Nanobody design against a YraN family protein

The target was a YraN family protein from Paenibacillus, possibly a single domain of it. The binder was a nanobody, and residues are numbered sequentially along each chain, not by an antibody scheme.

Target sequence: MTKSRKAAGTEGERLAQEHLALYGYEILDVNWRCKAGELDIVAKKDGTLIFVEVRARTASSMHAFGAPQESVDYRKRMKLRRLAEIYLLQTGRSGVPVRFDVIAVTLASIGGASDIRHIQNAL

Starting nanobody: EVQLVESGGGVVQPGGSLRLSCVASRIKSPIDIMAWYRQTPGNQRDWLATINYYGRTKYADSVKGRFTVSRDNAKNTVYLQMNSLRPEDTALYYCRDALGRYWGQGTLVTVSS

This is the structural model for those sequences.
Amino acid sequence: MTKSRKAAGTEGERLAQEHLALYGYEILDVNWRCKAGELDIVAKKDGTLIFVEVRARTASSMHAFGAPQESVDYRKRMKLRRLAEIYLLQTGRSGVPVRFDVIAVTLASIGGASDIRHIQNAL
Amino acid sequence: EVQLVESGGGVVQPGGSLRLSCVASRIKSPIDIMAWYRQTPGNQRDWLATINYYGRTKYADSVKGRFTVSRDNAKNTVYLQMNSLRPEDTALYYCRDALGRYWGQGTLVTVSS
């Protein structure tokens, strides 16, 4: 992973967290890891636990390759559901309603986001 | 580590007003996003309002129009102005550094006749 791609991913995650916080999501964990994989952001709102996948692209990458992918393929969906089950067990939250969201971030060349799309129930 | 201290809680009659304060200390830079929550015994904390460093705000529907969040960045302080208070607003009120994930200790608000 190049420095510019890693920097874009890190900035995208920061902007997604700011978006969630502004809209009343209680951020519980970021970059949570277990042996089975990683969860980008775990948040809570209105008694529901929300697992948020972050997708980010720069404006120049958007021009060349199109908008950030907002959908999640079947294999990734199954992996995310397994990770969520592990998270629920490890945090004592069995039985809590869960939701999976995507936040797609288009990064501006001068910093910040030119667009943020929050897609609820994206799985 | 960041320390958040809420104040301004107390007892007020229905229809009354209170202004809560949250002072941040032990900070290296101003806290970007501050939020207010409240909690009754046996229940989860409920989000009320959020304000970012530049003054952009969002409110929960339950308090929109009655509560106003504001901030004074020079004092590292965030305020919650609560108007038209109702008995169901009785709760322990917390502020939060939303990105740093720090909580204050809370200030009690009681609305009763």
């Amino acid at each position: 992973m190049t420095k510019s791609r890693k920097a874009a991913g890190t900035e995208g995650e920061r902007l997604a967290q700011e978006h969630l916080a502004l809209y009343g999501y209680e951020i519980l964990d970021v970059n949570w890891r277990c042996k089975a994989g990683e969860l980008d952001i775990v948040a809570k709102k209105d008694g529901t636990l929300i697992f948020v996948e972050v997708r980010a692209r720069t404006a120049s990458s958007m021009h060349a390759f199109g908008a950030p992918q907002e959908s999640v393929d079947y294999r990734k969906r199954m992996k995310l559901r397994r990770l969520a089950e592990i998270y629920l067990l490890q945090t004592g939250r069995s039985g809590v309603p869960v939701r999976f969201d995507v936040i797609a971030v288009t990064l501006a060349s001068i910093g910040g986001a030119s667009d943020i799309r929050h897609i609820q129930n994206a799985l | 580590e960041v320390q958040l201290v809420e104040s301004g809680g107390g007892v007020v009659q229905p229809g009354g007003s209170l202004r809560l304060s949250c002072v941040a200390s032990r900070i290296k830079s101003p806290i970007d996003i501050m939020a207010w929550y409240r909690q009754t015994p046996g229940n989860q904390r409920d989000w009320l309002a959020t304000i970012n460093y530049y003054g952009r705000t969002k409110y929960a529907d339950s308090v929109k129009g009655r509560f106003t969040v504001s901030r004074d960045n020079a004092k590292n302080t965030v305020y919650l102005q609560m108007n038209s208070l109702r008995p169901e607003d009785t709760a322990l009120y917390y502020c939060r550094d939303a990105l740093g994930r720090y909580w204050g200790q809370g200030t009690l608000v009681t609305v009763s006749s």

The site on the target comprised a helix (R14, Q17, E18, A21, L22, Y23), a loop (G24, Y25) and a strand (E26, I27, L28, V30), with K44 and G47 nearby. All structures and binding changes described here were computed, not measured.

Variant 1. I33->L and K58->R altered the binder's CDR1, where I33 lay against target E18 and A21, and CDR2, where K58 met target L22 and Y23. Predicted binding went down. No reliable pose emerged, and neither mutation could be blamed individually.

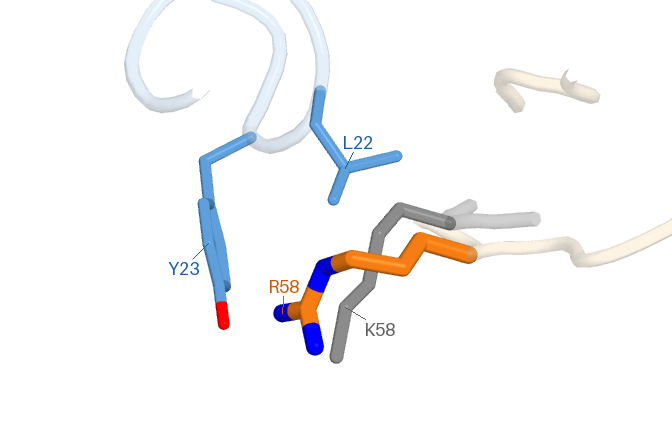
K58->R beside target L22 and Y23, with the old side chain gray, the new one orange and target residues blue. Each close-up shows one of several predicted models, with close polar atoms joined by dashes; the text follows the consensus of the predictions, so the two can differ.

Variant 2. R101->D reversed the charge of a CDR3 residue that rested on target I27. Binding was predicted to weaken relative to the starting design. The binder could not be placed confidently; aspartate may have been too short to cover this hydrophobic strand residue.

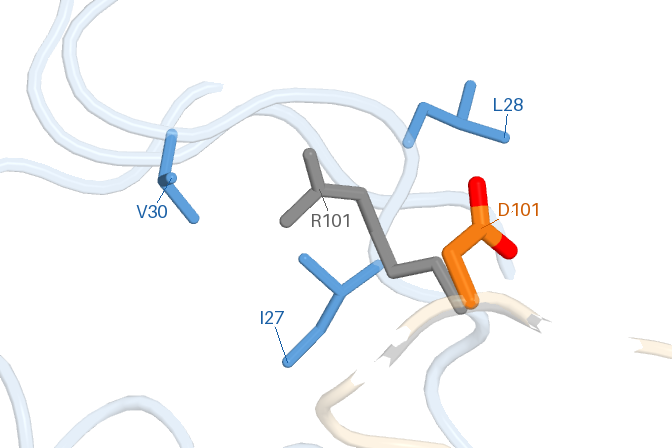
R101->D overlaid on the earlier pose, with target I27, L28 and V30.

Variant 3. I33->V trimmed the side chain touching target E18 and A21, while R56->E reversed a CDR2 charge beside target L22. Predicted affinity turned out higher, and both mutations were kept. V33 retained A21 but left E18, and E56 still lay against L22. A smaller branched residue may have fitted better over the helix, but the two contributions were not separated.

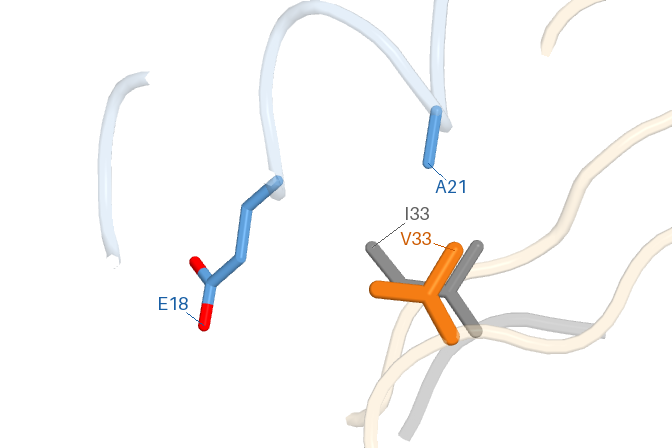
I33->V near target E18 and A21.

Variant 4. R101->Y replaced an arginine that now contacted target I27 and L28 and hydrogen-bonded to the L28 backbone. The prediction was a large regression from the best design so far. No dependable pose was found, perhaps because a rigid ring could not follow the strand as arginine's flexible chain did.

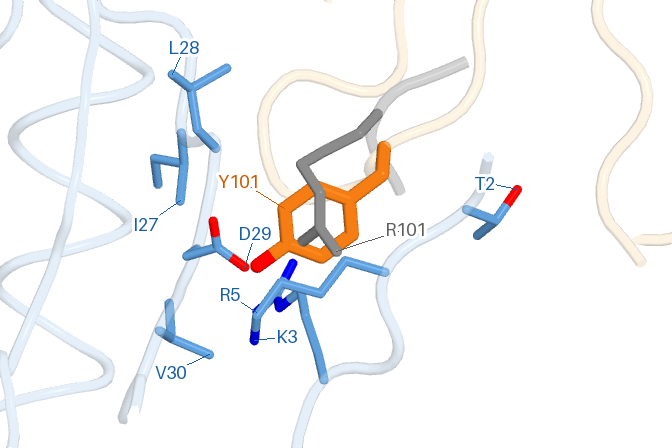
R101->Y with target residues including I27, L28, D29 and V30.

Variant 5. G100->R added a side chain at a CDR3 position with no steady target contact. It helped predicted binding and was carried forward. R100 made no lasting contact either, but binder V33 gained target E18 and binder T50 settled against A21, while R101 lost its hydrogen bond to L28. The benefit was probably indirect, possibly from restricting the loop's flexibility.

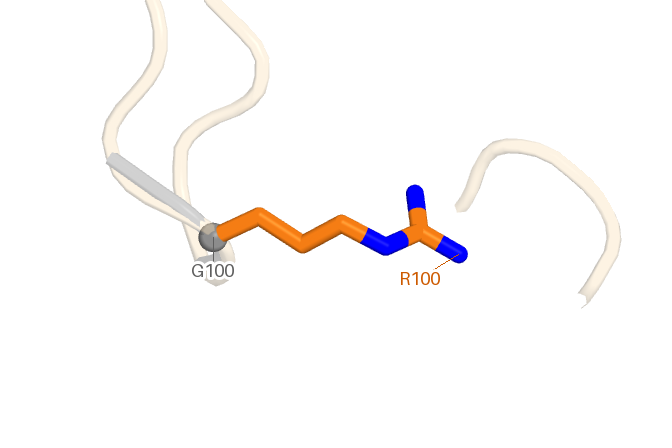
G100->R, with no target residue close enough to be drawn.

Variant 6. D32->M removed a CDR1 aspartate that formed a salt bridge with target R14 but sat near the like-charged E18. L99->Y enlarged a CDR3 leucine lying on target Q17 and E18. The expected effect on affinity was strongly detrimental. With no trustworthy pose, the cause could not be assigned to either mutation.

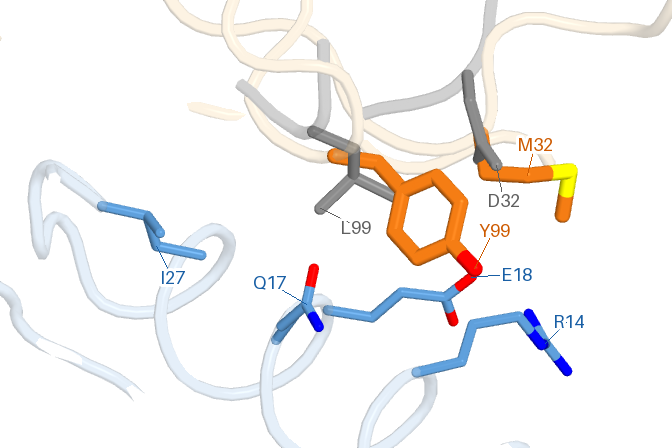
L99->Y and D32->M with target R14, Q17, E18 and I27.

Variant 7. R96->I changed a CDR3 arginine that hydrogen-bonded to the target's I27 backbone, and L99->K put a charge where leucine met Q17 and E18. Predicted binding fell sharply. The pose was uncertain. Isoleucine's side chain cannot donate a hydrogen bond, which may have mattered, though neither mutation was tested alone.

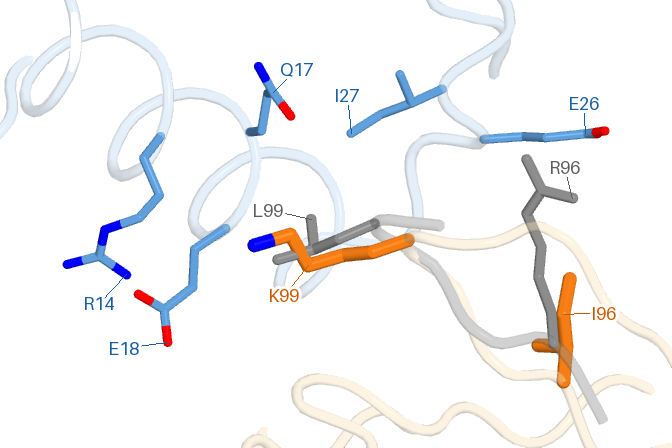
L99->K and R96->I with target Q17, E18, E26 and I27.

Variant 8. R101->G removed the side chain covering target I27 and L28. Binding was predicted to be much weaker than for the best design so far. No convincing pose remained, consistent with the strand needing a long side chain against it.

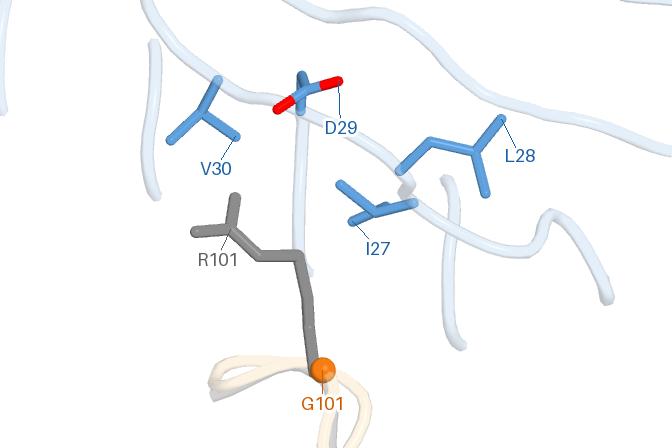
R101->G overlaid on the earlier pose, with target I27, L28, D29 and V30.

Variant 9. E56->I changed the binder residue beside target L22, and R101->K swapped the one on I27 and L28 for another cation. Modelled affinity came out far lower. The binder had no well-defined placement. Lysine lacks arginine's flat guanidinium group and its range of hydrogen bonds, a possible cause that this pair could not establish.

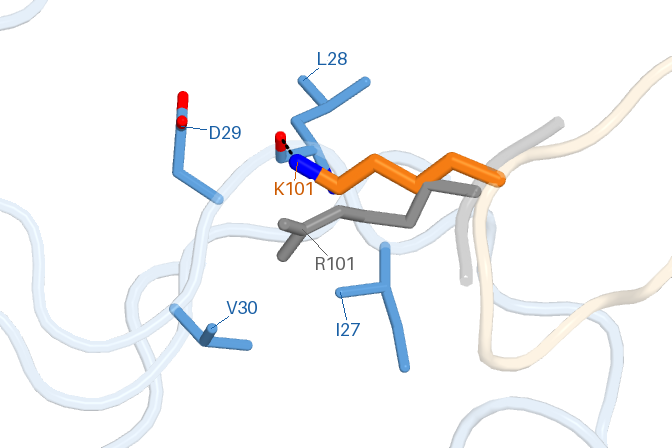
R101->K with target I27, L28, D29 and V30.

Variant 10. L99->Y, this time alone, replaced the leucine on target Q17 and E18. It marked a major predicted step back from the best design so far. Again no reliable pose formed, suggesting that tyrosine fitted poorly against the helix. This mutation was enough to account for variant 6, leaving the effect of D32->M unknown.

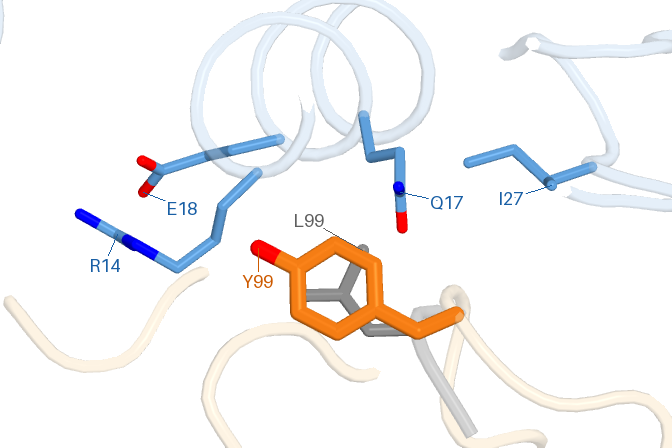
L99->Y with target R14, Q17, E18 and I27.

Variant 11. D32->K reversed the charge of the binder residue paired with target R14 and close to E18. It was predicted to help binding, and it was retained. The salt bridge disappeared, K32 sat near the like-charged R14, and binder T50 no longer pressed against A21. Relief of repulsion from E18 may have outweighed these costs, but the contacts did not clearly explain the gain.

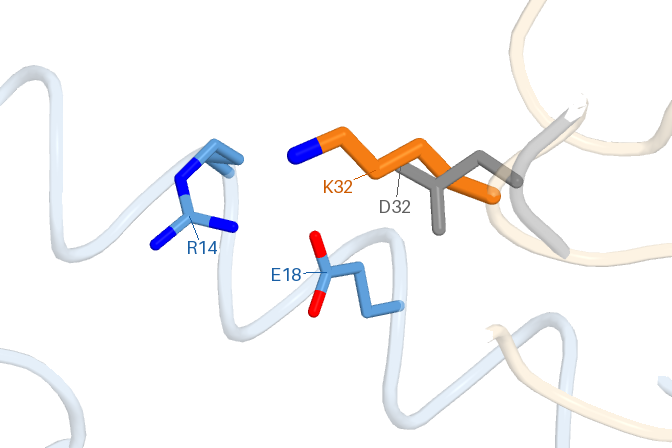
D32->K near target R14 and E18.

Variant 12. L99->D and R101->L changed the CDR3 residues on target Q17 and E18 and on I27 and L28, respectively. The computed effect on affinity was detrimental. D99 and binder A98 made backbone hydrogen bonds to Q17, but D99 brought negative charge near E18, and L101 reached only I27. Target A21 gained contact with T50 and lost it with V33. Repulsion and reduced strand coverage could both have contributed.

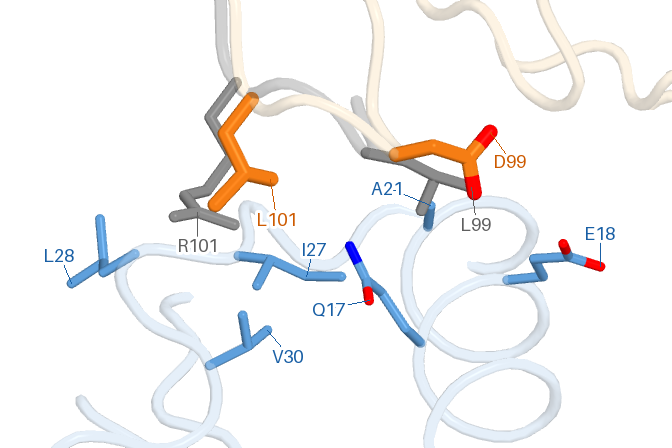
L99->D and R101->L with target Q17, E18, A21, I27 and L28.

Variant 13. T50->L replaced a CDR2 threonine that hydrogen-bonded to the target's A21 backbone and touched L22, while K58->F replaced the lysine on L22 and Y23. Predicted binding dropped steeply. No credible pose resulted. Losing the threonine hydroxyl or crowding the end of the helix could have been responsible.

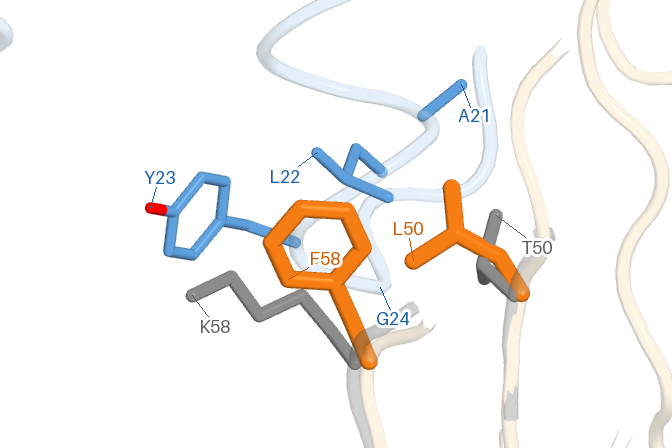
K58->F and T50->L overlaid on the earlier pose, with target A21, L22, Y23 and G24.

Variant 14. K32->Y changed the lysine near target R14, and Y54->K changed a CDR2 residue without steady target contact. The prediction was essentially unchanged from the best design so far, and neither was adopted. Neither new residue engaged the target consistently, although T50 regained contact with A21. Position 32 apparently did not require a positive charge.

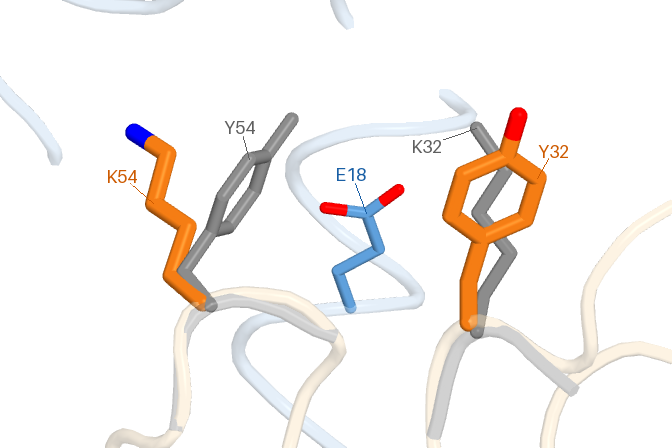
K32->Y and Y54->K, with target E18.

Variant 15. E56->Y put an aromatic ring where the binder's glutamate lay against target L22. Predicted affinity turned out about the same, and E56 stayed. Y56 only grazed L22, suggesting that this contact contributed little.

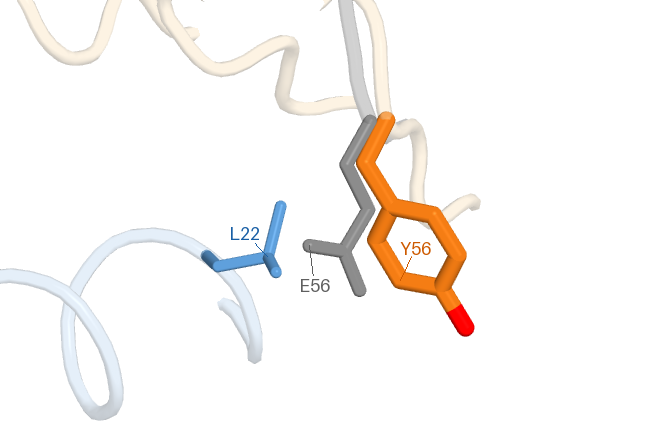
E56->Y beside target L22.

Variant 16. R96->Y replaced the arginine bonded to the target's I27 backbone, and L99->F replaced the leucine on Q17 and E18. The pair was a predicted regression from the best design so far. F99 kept leucine's contacts, while Y96 lay against E26 without the I27 bond. Binder T50 lost its bond to A21, and R101 came away from I27 and L28, so the rings may have shifted the binder off its anchors.

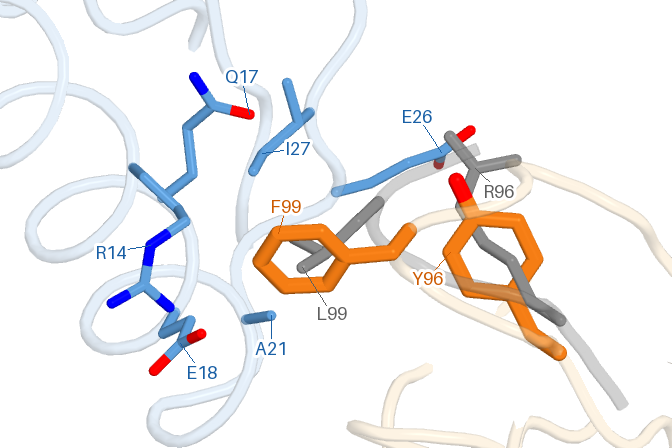
L99->F and R96->Y with target Q17, E18, A21, E26 and I27.

Variant 17. E56->I, now on its own, replaced the glutamate beside target L22. It was predicted to be roughly neutral for binding and was not kept. I56 still touched L22, while R101 traded packing on L28 for a hydrogen bond to its backbone. This tolerance pointed to R101->K as the likelier problem in variant 9, although position 32 differed between the two.

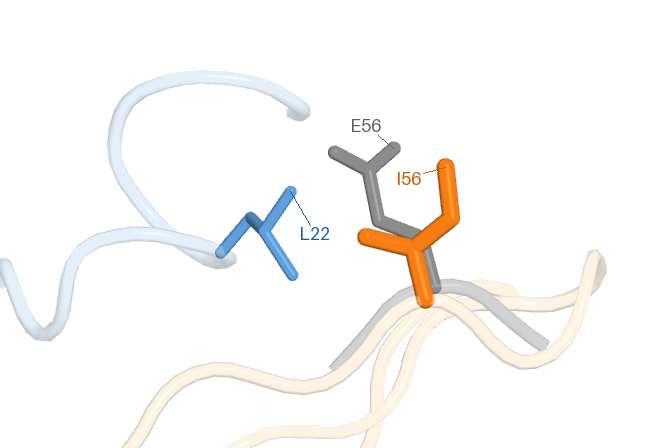
E56->I beside target L22.

The best design overall was variant 11, carrying D32->K, I33->V, R56->E and G100->R. It had a confidently modelled interface and was predicted to bind far better than the starting nanobody.

Final nanobody: EVQLVESGGGVVQPGGSLRLSCVASRIKSPIKVMAWYRQTPGNQRDWLATINYYGETKYADSVKGRFTVSRDNAKNTVYLQMNSLRPEDTALYYCRDALRRYWGQGTLVTVSS

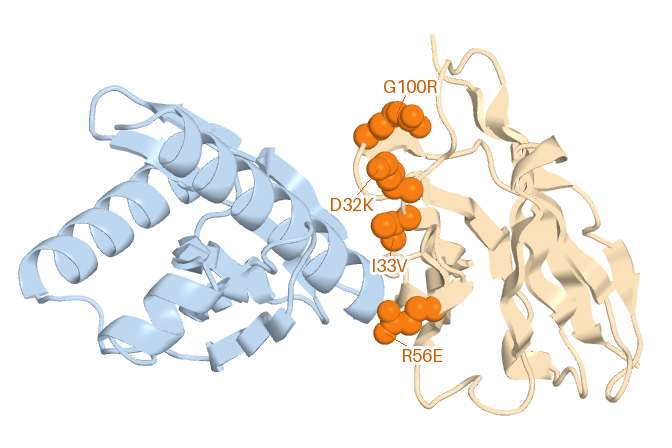
The final complex, with the target pale blue, the binder pale orange and side chains that differ from the start as orange spheres.

The predictions favored a binder that held both the target's helix and its neighboring strand. On the strand, they favored arginine at binder position 101 over I27 and L28, and arginine at 96 bonding to the I27 backbone. Every variant replacing either fared worse, though 96 was never changed alone. On the helix, they favored leucine at 99 against Q17 and E18, a compact valine at 33 over A21, a threonine hydroxyl at 50 for the A21 backbone, and lysine at 58 along L22 and Y23. The evidence for 33, 50 and 58 came only from paired mutations. Framework W47, on target Y23 and G24, and W103, on E26, completed the interface but were not varied.

At the margins, the predictions preferred lysine to aspartate at 32 and arginine to glycine at 100, while 56 accepted glutamate, tyrosine or isoleucine. They argued against replacing R101, even with lysine, against tyrosine at 99, and more tentatively against acidic side chains near target E18 or mutations that remove the hydrogen bonds to the A21 and I27 backbones.